User: The target is the rod shape-determining protein RodA from Gammaproteobacteria.

Target sequence: MAMGLTLMGWTALSGLSSNAVAGEMSPSMAGAKVYISNLKDGQSVAPTFKIKFAIEGMKVAPAGTKEKHTGHHHLLIDLAQSPALGQPLPSNANVKHFGKGQTETELTLSPGKHTLQLLLGNYAHVPHSPAVMSQKITITVK

Starting binder: SARELRRQLIDVLAETLDMIDDIEDELEASGDRNSETWRRWRRLKSRFQFYQEIFRNNQGMSEEQLERLLEKVRELKEEVRELLEEVERERARQ

Backbone model:
Amino acid sequence: MAMGLTLMGWTALSGLSSNAVAGEMSPSMAGAKVYISNLKDGQSVAPTFKIKFAIEGMKVAPAGTKEKHTGHHHLLIDLAQSPALGQPLPSNANVKHFGKGQTETELTLSPGKHTLQLLLGNYAHVPHSPAVMSQKITITVK
Amino acid sequence: SARELRRQLIDVLAETLDMIDDIEDELEASGDRNSETWRRWRRLKSRFQFYQEIFRNNQGMSEEQLERLLEKVRELKEEVRELLEEVERERARQ
């Protein structure tokens, strides 16, 4: 029965009332937001450029940190559809995570138009609920 | 249960990815190591990406399928842990 009770005996909350927190989704703070602070929609950039991430209403912490209202940045690059919620974000060329709590990086992209968007992920790389996601911007790499 | 197995998979995938990142950090800190160790790291990372995509793209897996995937990811995690320990030992020898 102590196995998290699944709520067959306590149907109220799926057995999430204990000190163990479900790792799929974490709550975000009201008014939380992330945004790319040093680039604007429509900007032209060199092939290698710095990108800076800003956060409000939540705190940046390394991956693996289970403290409430913390997370780390993920950068969505050329991703037409928002990733599915409730599961880990992928780790590939279109989704880069900054698991050491980085708030900036240097990025190299091929010439042409690219889209960039930030999304905060919890300790297990799962987006918060509601999602803390920036507007998508388009840049032109020369 | 399927829900509990999915929770375990999320956690073990996250722990594995974090160690994969730690290996990369250690290799970068040790300098230009264009070596067998980098090739092993790339292979482990590719297996991680494959298992994570199976998990992400198959939300209707049975308990048996989830158990099999979890076993594979735990095997991968152990291989990643071994490589991390090797890289940490090599760094400590300097």

Expert: Every structure and binding outcome here is a prediction from a modeled interface, not a measurement.

User: The first round changes the binder's glutamate 53 to serine and arginine 56 to tyrosine. What happens?

Expert: The pair is predicted to be deleterious. On the binder's second helix, Arg56 hydrogen-bonds to the target's Gln87 and the backbone of Pro88. Tyrosine only packs against them, while Ser53 loses a faint touch on target Pro90. The binder shifts, and its Ile10 and Phe55 leave target Pro88. The starting design remains the parent sequence.

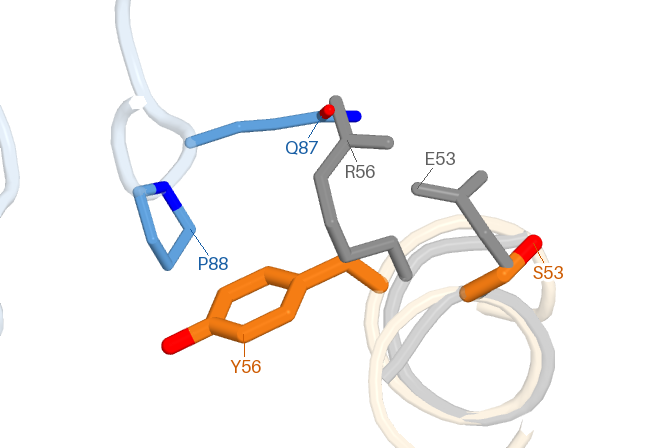
Arginine 56 to tyrosine and glutamate 53 to serine near target Gln87 and Pro88, overlaid on the new pose, with old side chains gray, new ones orange and target residues blue. The close-ups each come from a single predicted structure, whose polar contacts are dashed; the text counts only contacts that most of the models share.

User: What about arginine 6 to leucine, aspartate 25 to asparagine and glutamate 53 to aspartate?

Expert: Computed binding goes down sharply. Neutral Asn25, on the first helix, cannot keep aspartate's salt bridge to target Lys100, which may contribute. Leu6 only grazes target Ala20, Asp53 makes no lasting contact, and the binder moves.

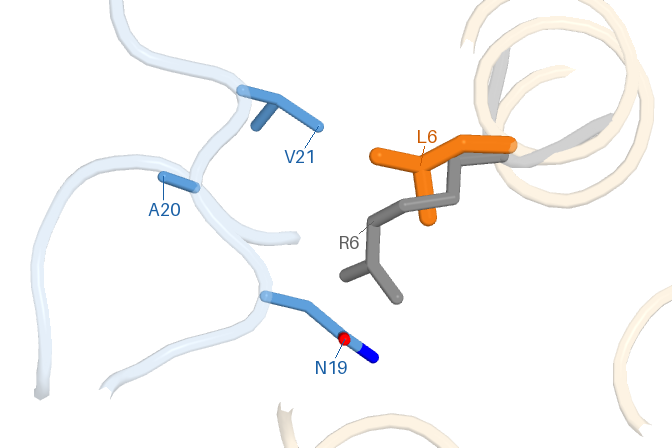
Arginine 6 to leucine near target Asn19, Ala20 and Val21, overlaid on the new pose.

User: And aspartate 25 to glutamate, glutamine 49 to alanine and glutamate 53 to alanine?

Expert: This variant is predicted to bind more weakly. Glu25 keeps the charge but hardly reaches target Lys100, suggesting that length matters too. Ala49 cannot make glutamine's hydrogen bond to the backbone of target Ser91, and Ala53 loses touch with the target.

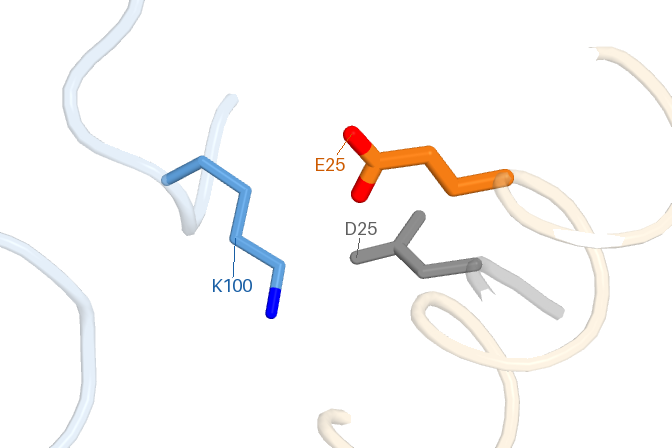
Aspartate 25 to glutamate beside target Lys100.

User: Next are arginine 3 to lysine, aspartate 18 to lysine and arginine 56 to lysine.

Expert: They are expected to hurt badly, and no reliable pose emerges. Arg3 only brushes the target in the parent sequence, but Asp18 hydrogen-bonds to target His125. Reversing that charge, or losing Arg56's branched hydrogen-bonding group, could be responsible.

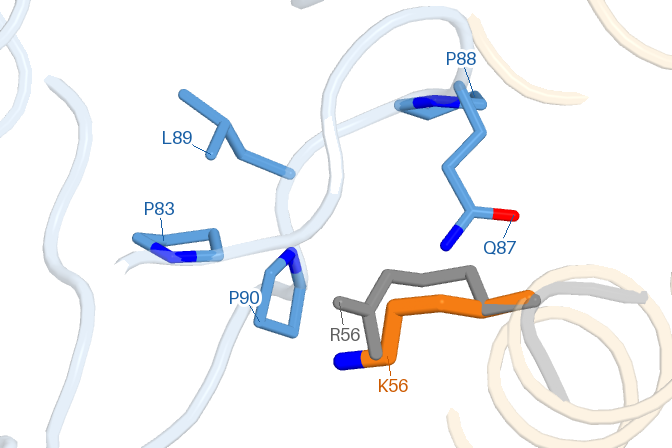
Arginine 56 to lysine, laid onto the earlier pose near target Gln87, Pro88 and Pro90.

User: How about isoleucine 10 to phenylalanine, alanine 14 to proline and arginine 56 to glutamate?

Expert: The binder is far less likely to bind, by the model, and cannot be placed with confidence. Ile10 normally rests against target Glu24 and Pro88, and Ala14 against target Ala124. Phenylalanine may crowd the site, proline tends to break helices, and glutamate cannot donate arginine's hydrogen bonds.

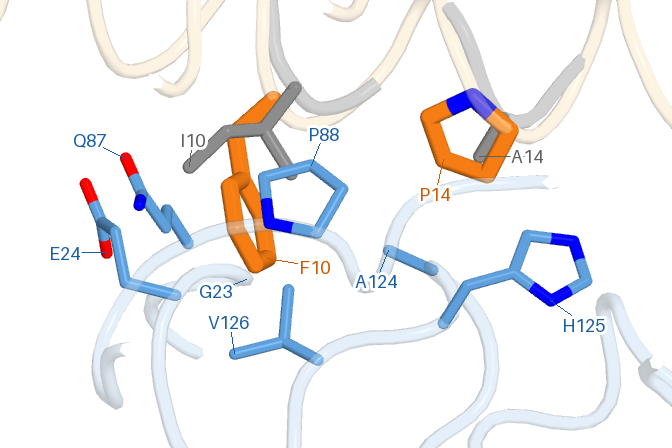
Isoleucine 10 to phenylalanine and alanine 14 to proline, laid onto the earlier pose near target Glu24, Pro88 and Ala124.

User: What do arginine 6 to glutamine, isoleucine 10 to asparagine and arginine 56 to glutamine do?

Expert: They are predicted to be strongly deleterious, leaving the pose uncertain. Arg6 has no stable contact to lose, so the likelier causes are polar asparagine in Ile10's packing site and glutamine's shorter reach toward target Gln87 and Pro88.

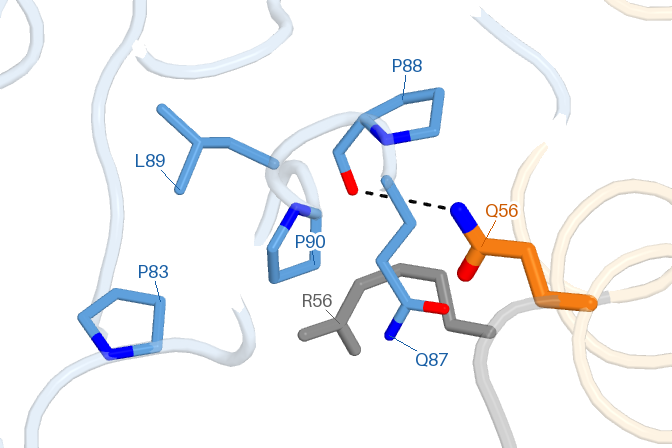
Arginine 56 to glutamine near target Gln87, Pro88 and Pro90.

User: And aspartate 21 to leucine with arginine 56 to tryptophan?

Expert: Together they are predicted to be neutral. Leu21 trades a hydrogen bond to target His97 for packing. Trp56 drops arginine's hydrogen bonds but lies against target Glu24, Gln87 and Pro88. As the binder shifts, its Asp11 pairs with target Lys66, while its Leu17 leaves target Ser91 and His97. Gains may offset losses, and the parent sequence stays.

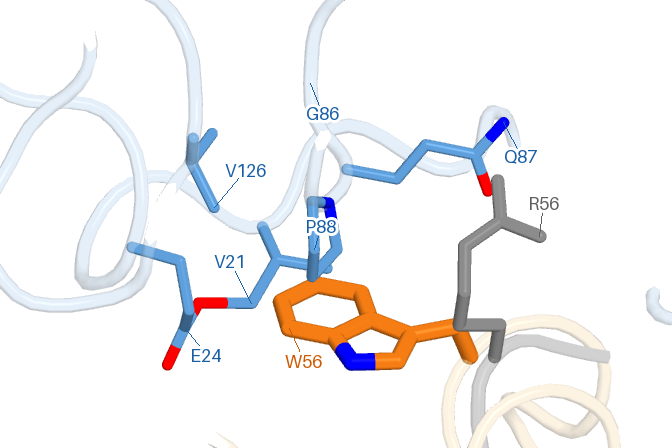
Arginine 56 to tryptophan near target Glu24, Gln87 and Pro88, overlaid on the new pose.

User: Now take aspartate 25 to tyrosine, glutamine 52 to threonine and arginine 56 to threonine.

Expert: Computed binding falls steeply. Tyr25 loses the salt bridge to target Lys100, Thr52 loses the hydrogen bond to target Ser91's backbone, and short Thr56 only packs against target Gln87. The shifted pose also brings binder Asp11 near the like-charged target Glu24.

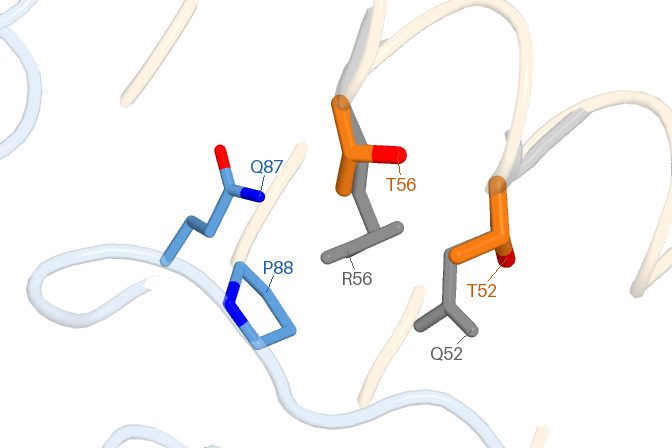
Arginine 56 to threonine and glutamine 52 to threonine near target Gln87 and Pro88, overlaid on the new pose.

User: What about aspartate 11 to glutamate, leucine 17 to isoleucine and phenylalanine 48 to tyrosine?

Expert: These are predicted to be beneficial, and all three enter the parent sequence. Glu11 keeps the hydrogen bond to target Tyr123 and reaches target Lys66 for a salt bridge, though it also nears target Glu24. Ile17 keeps leucine's contact with target Ser91 but not with His97 or His125, and Tyr48 brushes that serine. Binder Lys45 gains a hydrogen bond to it, and binder Gln52 one to target Leu89's backbone. The new polar contacts may explain the gain, but no single substitution can be credited.

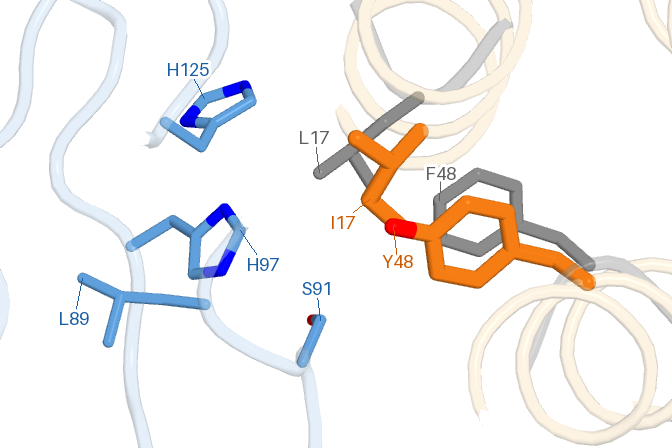
Leucine 17 to isoleucine and phenylalanine 48 to tyrosine near target Leu89, Ser91, His97 and His125.

User: From there, what do isoleucine 10 to alanine and arginine 56 to phenylalanine do?

Expert: The variant is predicted to bind much more weakly. Small Ala10 still meets target Pro88 but no longer Gly23 or Glu24. Phe56 packs against target Gln87 and Pro90 without arginine's backbone hydrogen bond. The binder shifts, and its Glu11 lets go of target Tyr123.

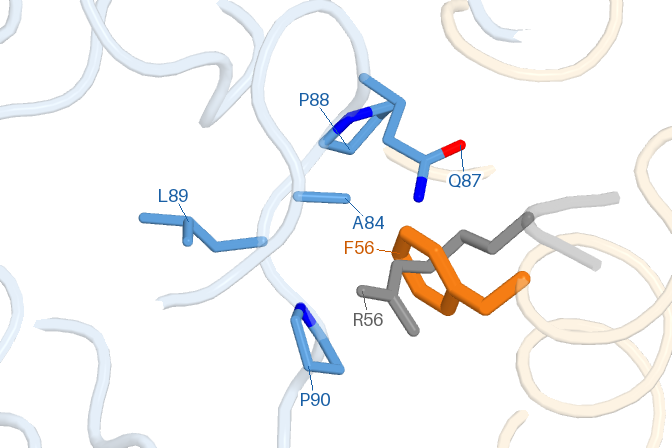
Arginine 56 to phenylalanine beside target Gln87, Pro88 and Pro90.

User: And alanine 14 to asparagine with glutamine 49 to arginine?

Expert: A large drop in computed binding follows, with no dependable pose. Asparagine may be too big and polar for Ala14's spot against target Ala124, and arginine may disturb Gln49's hydrogen bond to target Ser91's backbone.

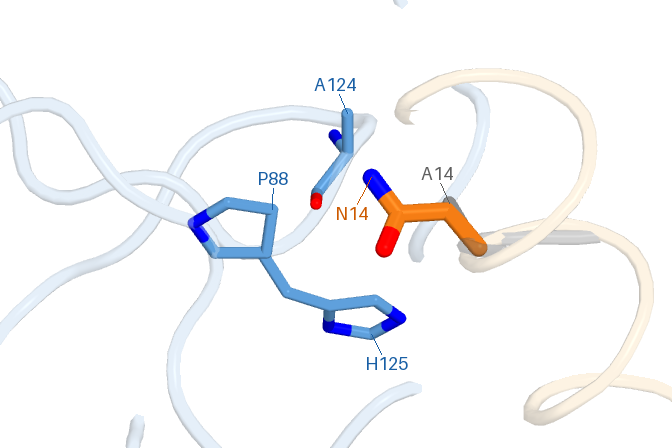
Alanine 14 to asparagine, laid onto the earlier pose near target Pro88, Ala124 and His125.

User: How do aspartate 18 to asparagine, aspartate 21 to isoleucine and tyrosine 48 to leucine fare?

Expert: They are expected to hurt. Asn18 preserves the hydrogen bond to target His125, and Ile21 packs against target Ser91 and His97, where aspartate only skims the histidine. However, Leu48 loses touch with Ser91, and binder Ile17 and Lys45 also leave it as the pose shifts, which may outweigh the new packing.

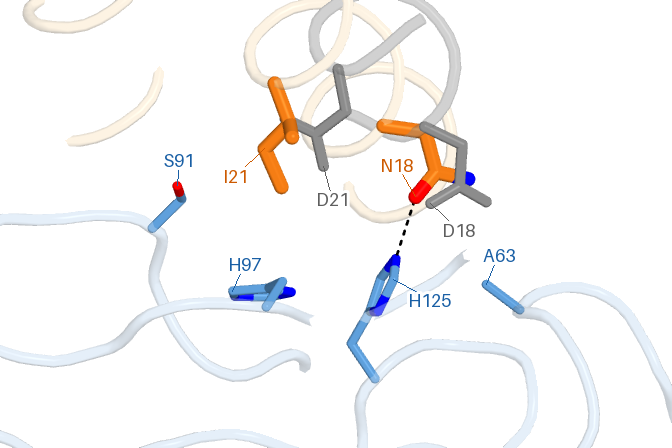
Aspartate 18 to asparagine and aspartate 21 to isoleucine near target Ser91, His97 and His125.

User: What about isoleucine 17 to leucine with glutamine 59 to asparagine?

Expert: The pair is predicted to be highly deleterious. Leu17 keeps target Ser91 and adds His97, to which binder Asp21 regains a hydrogen bond. Asn59, in a binder loop, loses only a marginal touch on target Gln87. These contacts do not explain so large a drop.

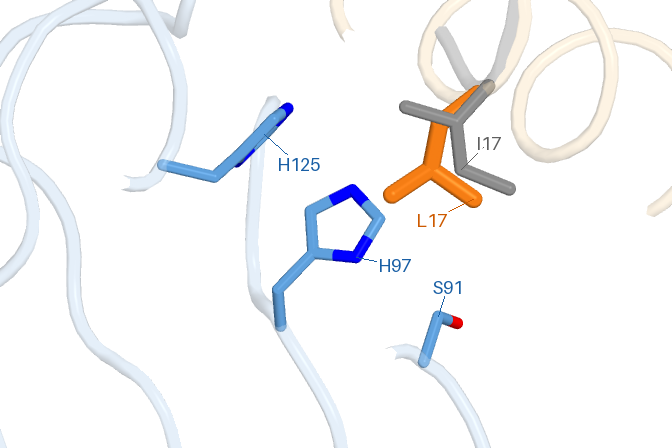
Isoleucine 17 to leucine beside target Ser91, His97 and His125.

User: And alanine 14 to asparagine with phenylalanine 55 to serine?

Expert: Binding becomes much less likely, by the model, and the pose is unresolved. Serine removes the ring that rests on target Pro88. Asn14 again accompanies a large loss, hinting at little room beside target Ala124, though it is not tested alone.

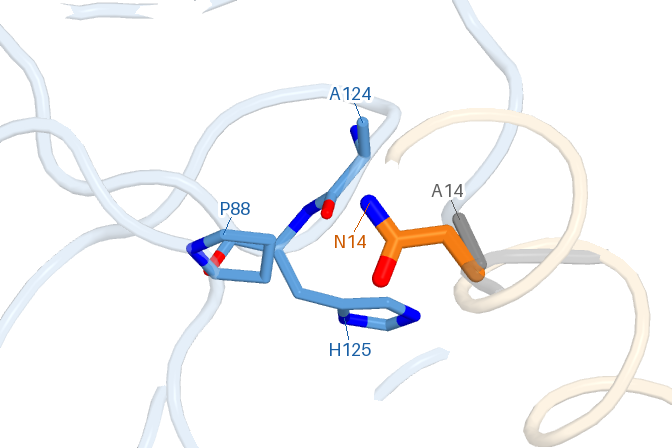
Alanine 14 to asparagine, laid onto the earlier pose beside target Ala124 and His125.

User: What happens with glutamate 4 to valine and glutamine 52 to glycine?

Expert: Computed binding goes up, and both join the parent sequence. Position 4 has no lasting target contact either way, and Gly52 gives up glutamine's hydrogen bond to target Leu89's backbone. Binder Lys45 now packs against target Ser91. Removing bulk might let the second helix settle, but the contacts leave the gain largely unexplained.

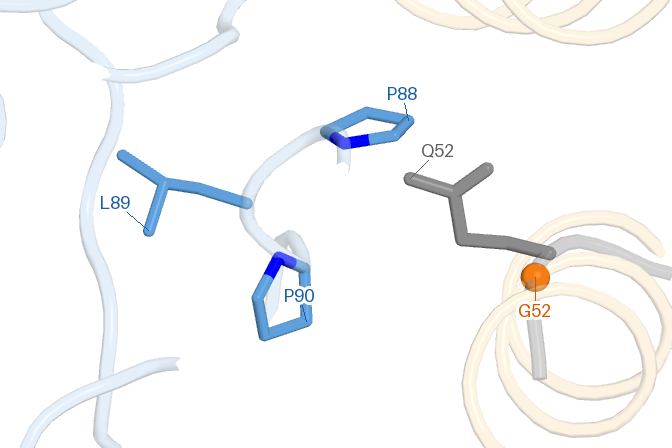
Glutamine 52 to glycine near target Pro88, Leu89 and Pro90.

User: How about isoleucine 17 to glutamate and aspartate 22 to proline?

Expert: These are expected to hurt severely. Glu17 leaves target Ser91 to hydrogen-bond with His97 and pack against His125. Pro22 loses the salt bridge to target Lys100 and may distort the first helix. The binder shifts, pulling its Lys45 off target Ser91.

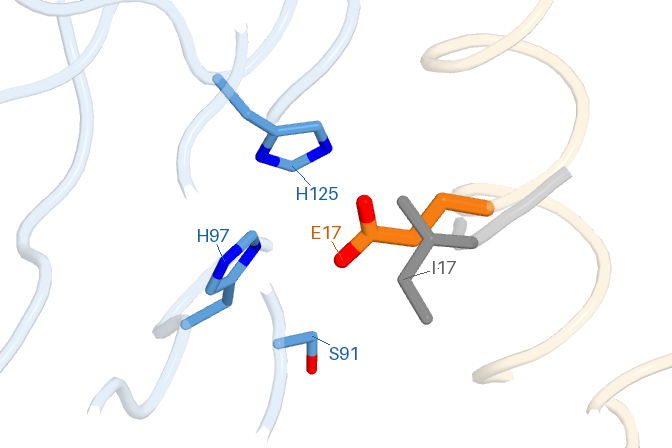
Isoleucine 17 to glutamate near target Ser91, His97 and His125.

User: And glutamate 53 to aspartate with arginine 56 to proline?

Expert: Much weaker binding is predicted. Pro56 still touches target Gln87 but loses arginine's hydrogen bonds and its packing on target Pro90, and it probably strains the second helix. Asp53 loses a slight contact with that same target proline, and the pose moves.

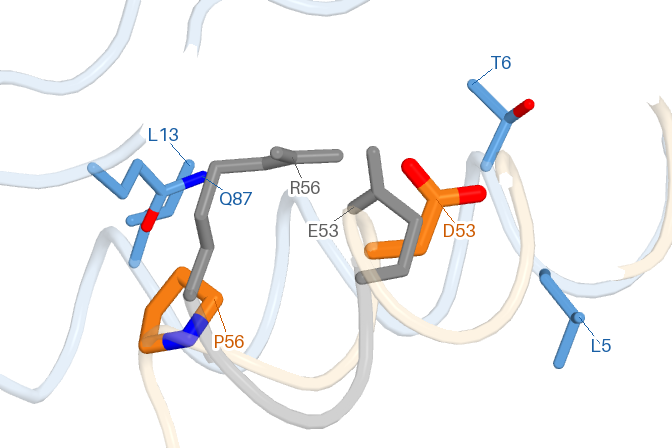
Arginine 56 to proline and glutamate 53 to aspartate, overlaid on the new pose with target Leu5, Thr6, Leu13 and Gln87.

User: Which design is best overall?

Expert: The one carrying glutamate 4 to valine, aspartate 11 to glutamate, leucine 17 to isoleucine, phenylalanine 48 to tyrosine and glutamine 52 to glycine. It has a confident modeled interface and is predicted to bind far more tightly than the start.

Final binder: SARVLRRQLIEVLAETIDMIDDIEDELEASGDRNSETWRRWRRLKSRYQFYGEIFRNNQGMSEEQLERLLEKVRELKEEVRELLEEVERERARQ

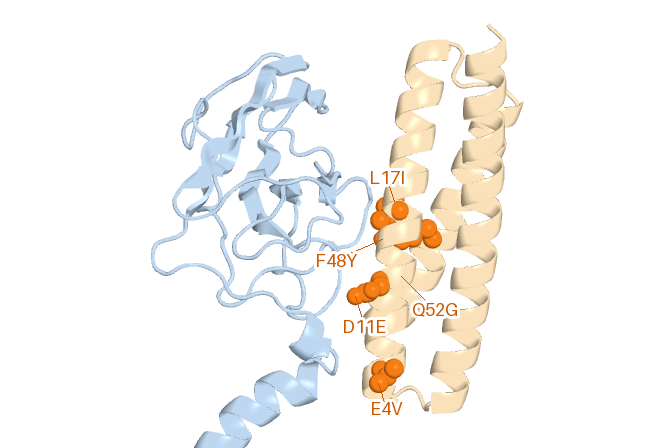
The final complex, with the target pale blue, the binder pale orange and side chains that differ from the start as orange spheres.

User: What does this target want from a binder?

Expert: Because the substitutions come in groups, each preference is an inference. On the binder's first helix, the predictions favor Arg7 against target Glu24, a medium-sized hydrophobic Ile10 against target Glu24 and Pro88, tiny Ala14 against target Ala124, and Ile17 against target Ser91. Acidic side chains supply the polar contacts: Glu11 to target Tyr123, Asp18 to target His125, and Asp22 and Asp25 to target Lys100.

The second helix holds the target loop from Gln87 to Ser91. Here the predictions favor binder Lys45 and Gln49 hydrogen-bonding to the serine, aromatic Phe55 on target Pro88, and Arg56 both packing and hydrogen-bonding along the loop. Binder Tyr48 and Gly52 belong to improved designs despite making little or no contact. Tryptophan is the only replacement at 56 seen without a predicted loss, and only alongside Leu21.

The predictions argue against prolines in either helix, bulk at binder position 14, small or polar residues at 10 and 55, a positive charge at 18, and losing the short acidic side chains that face target Lys100.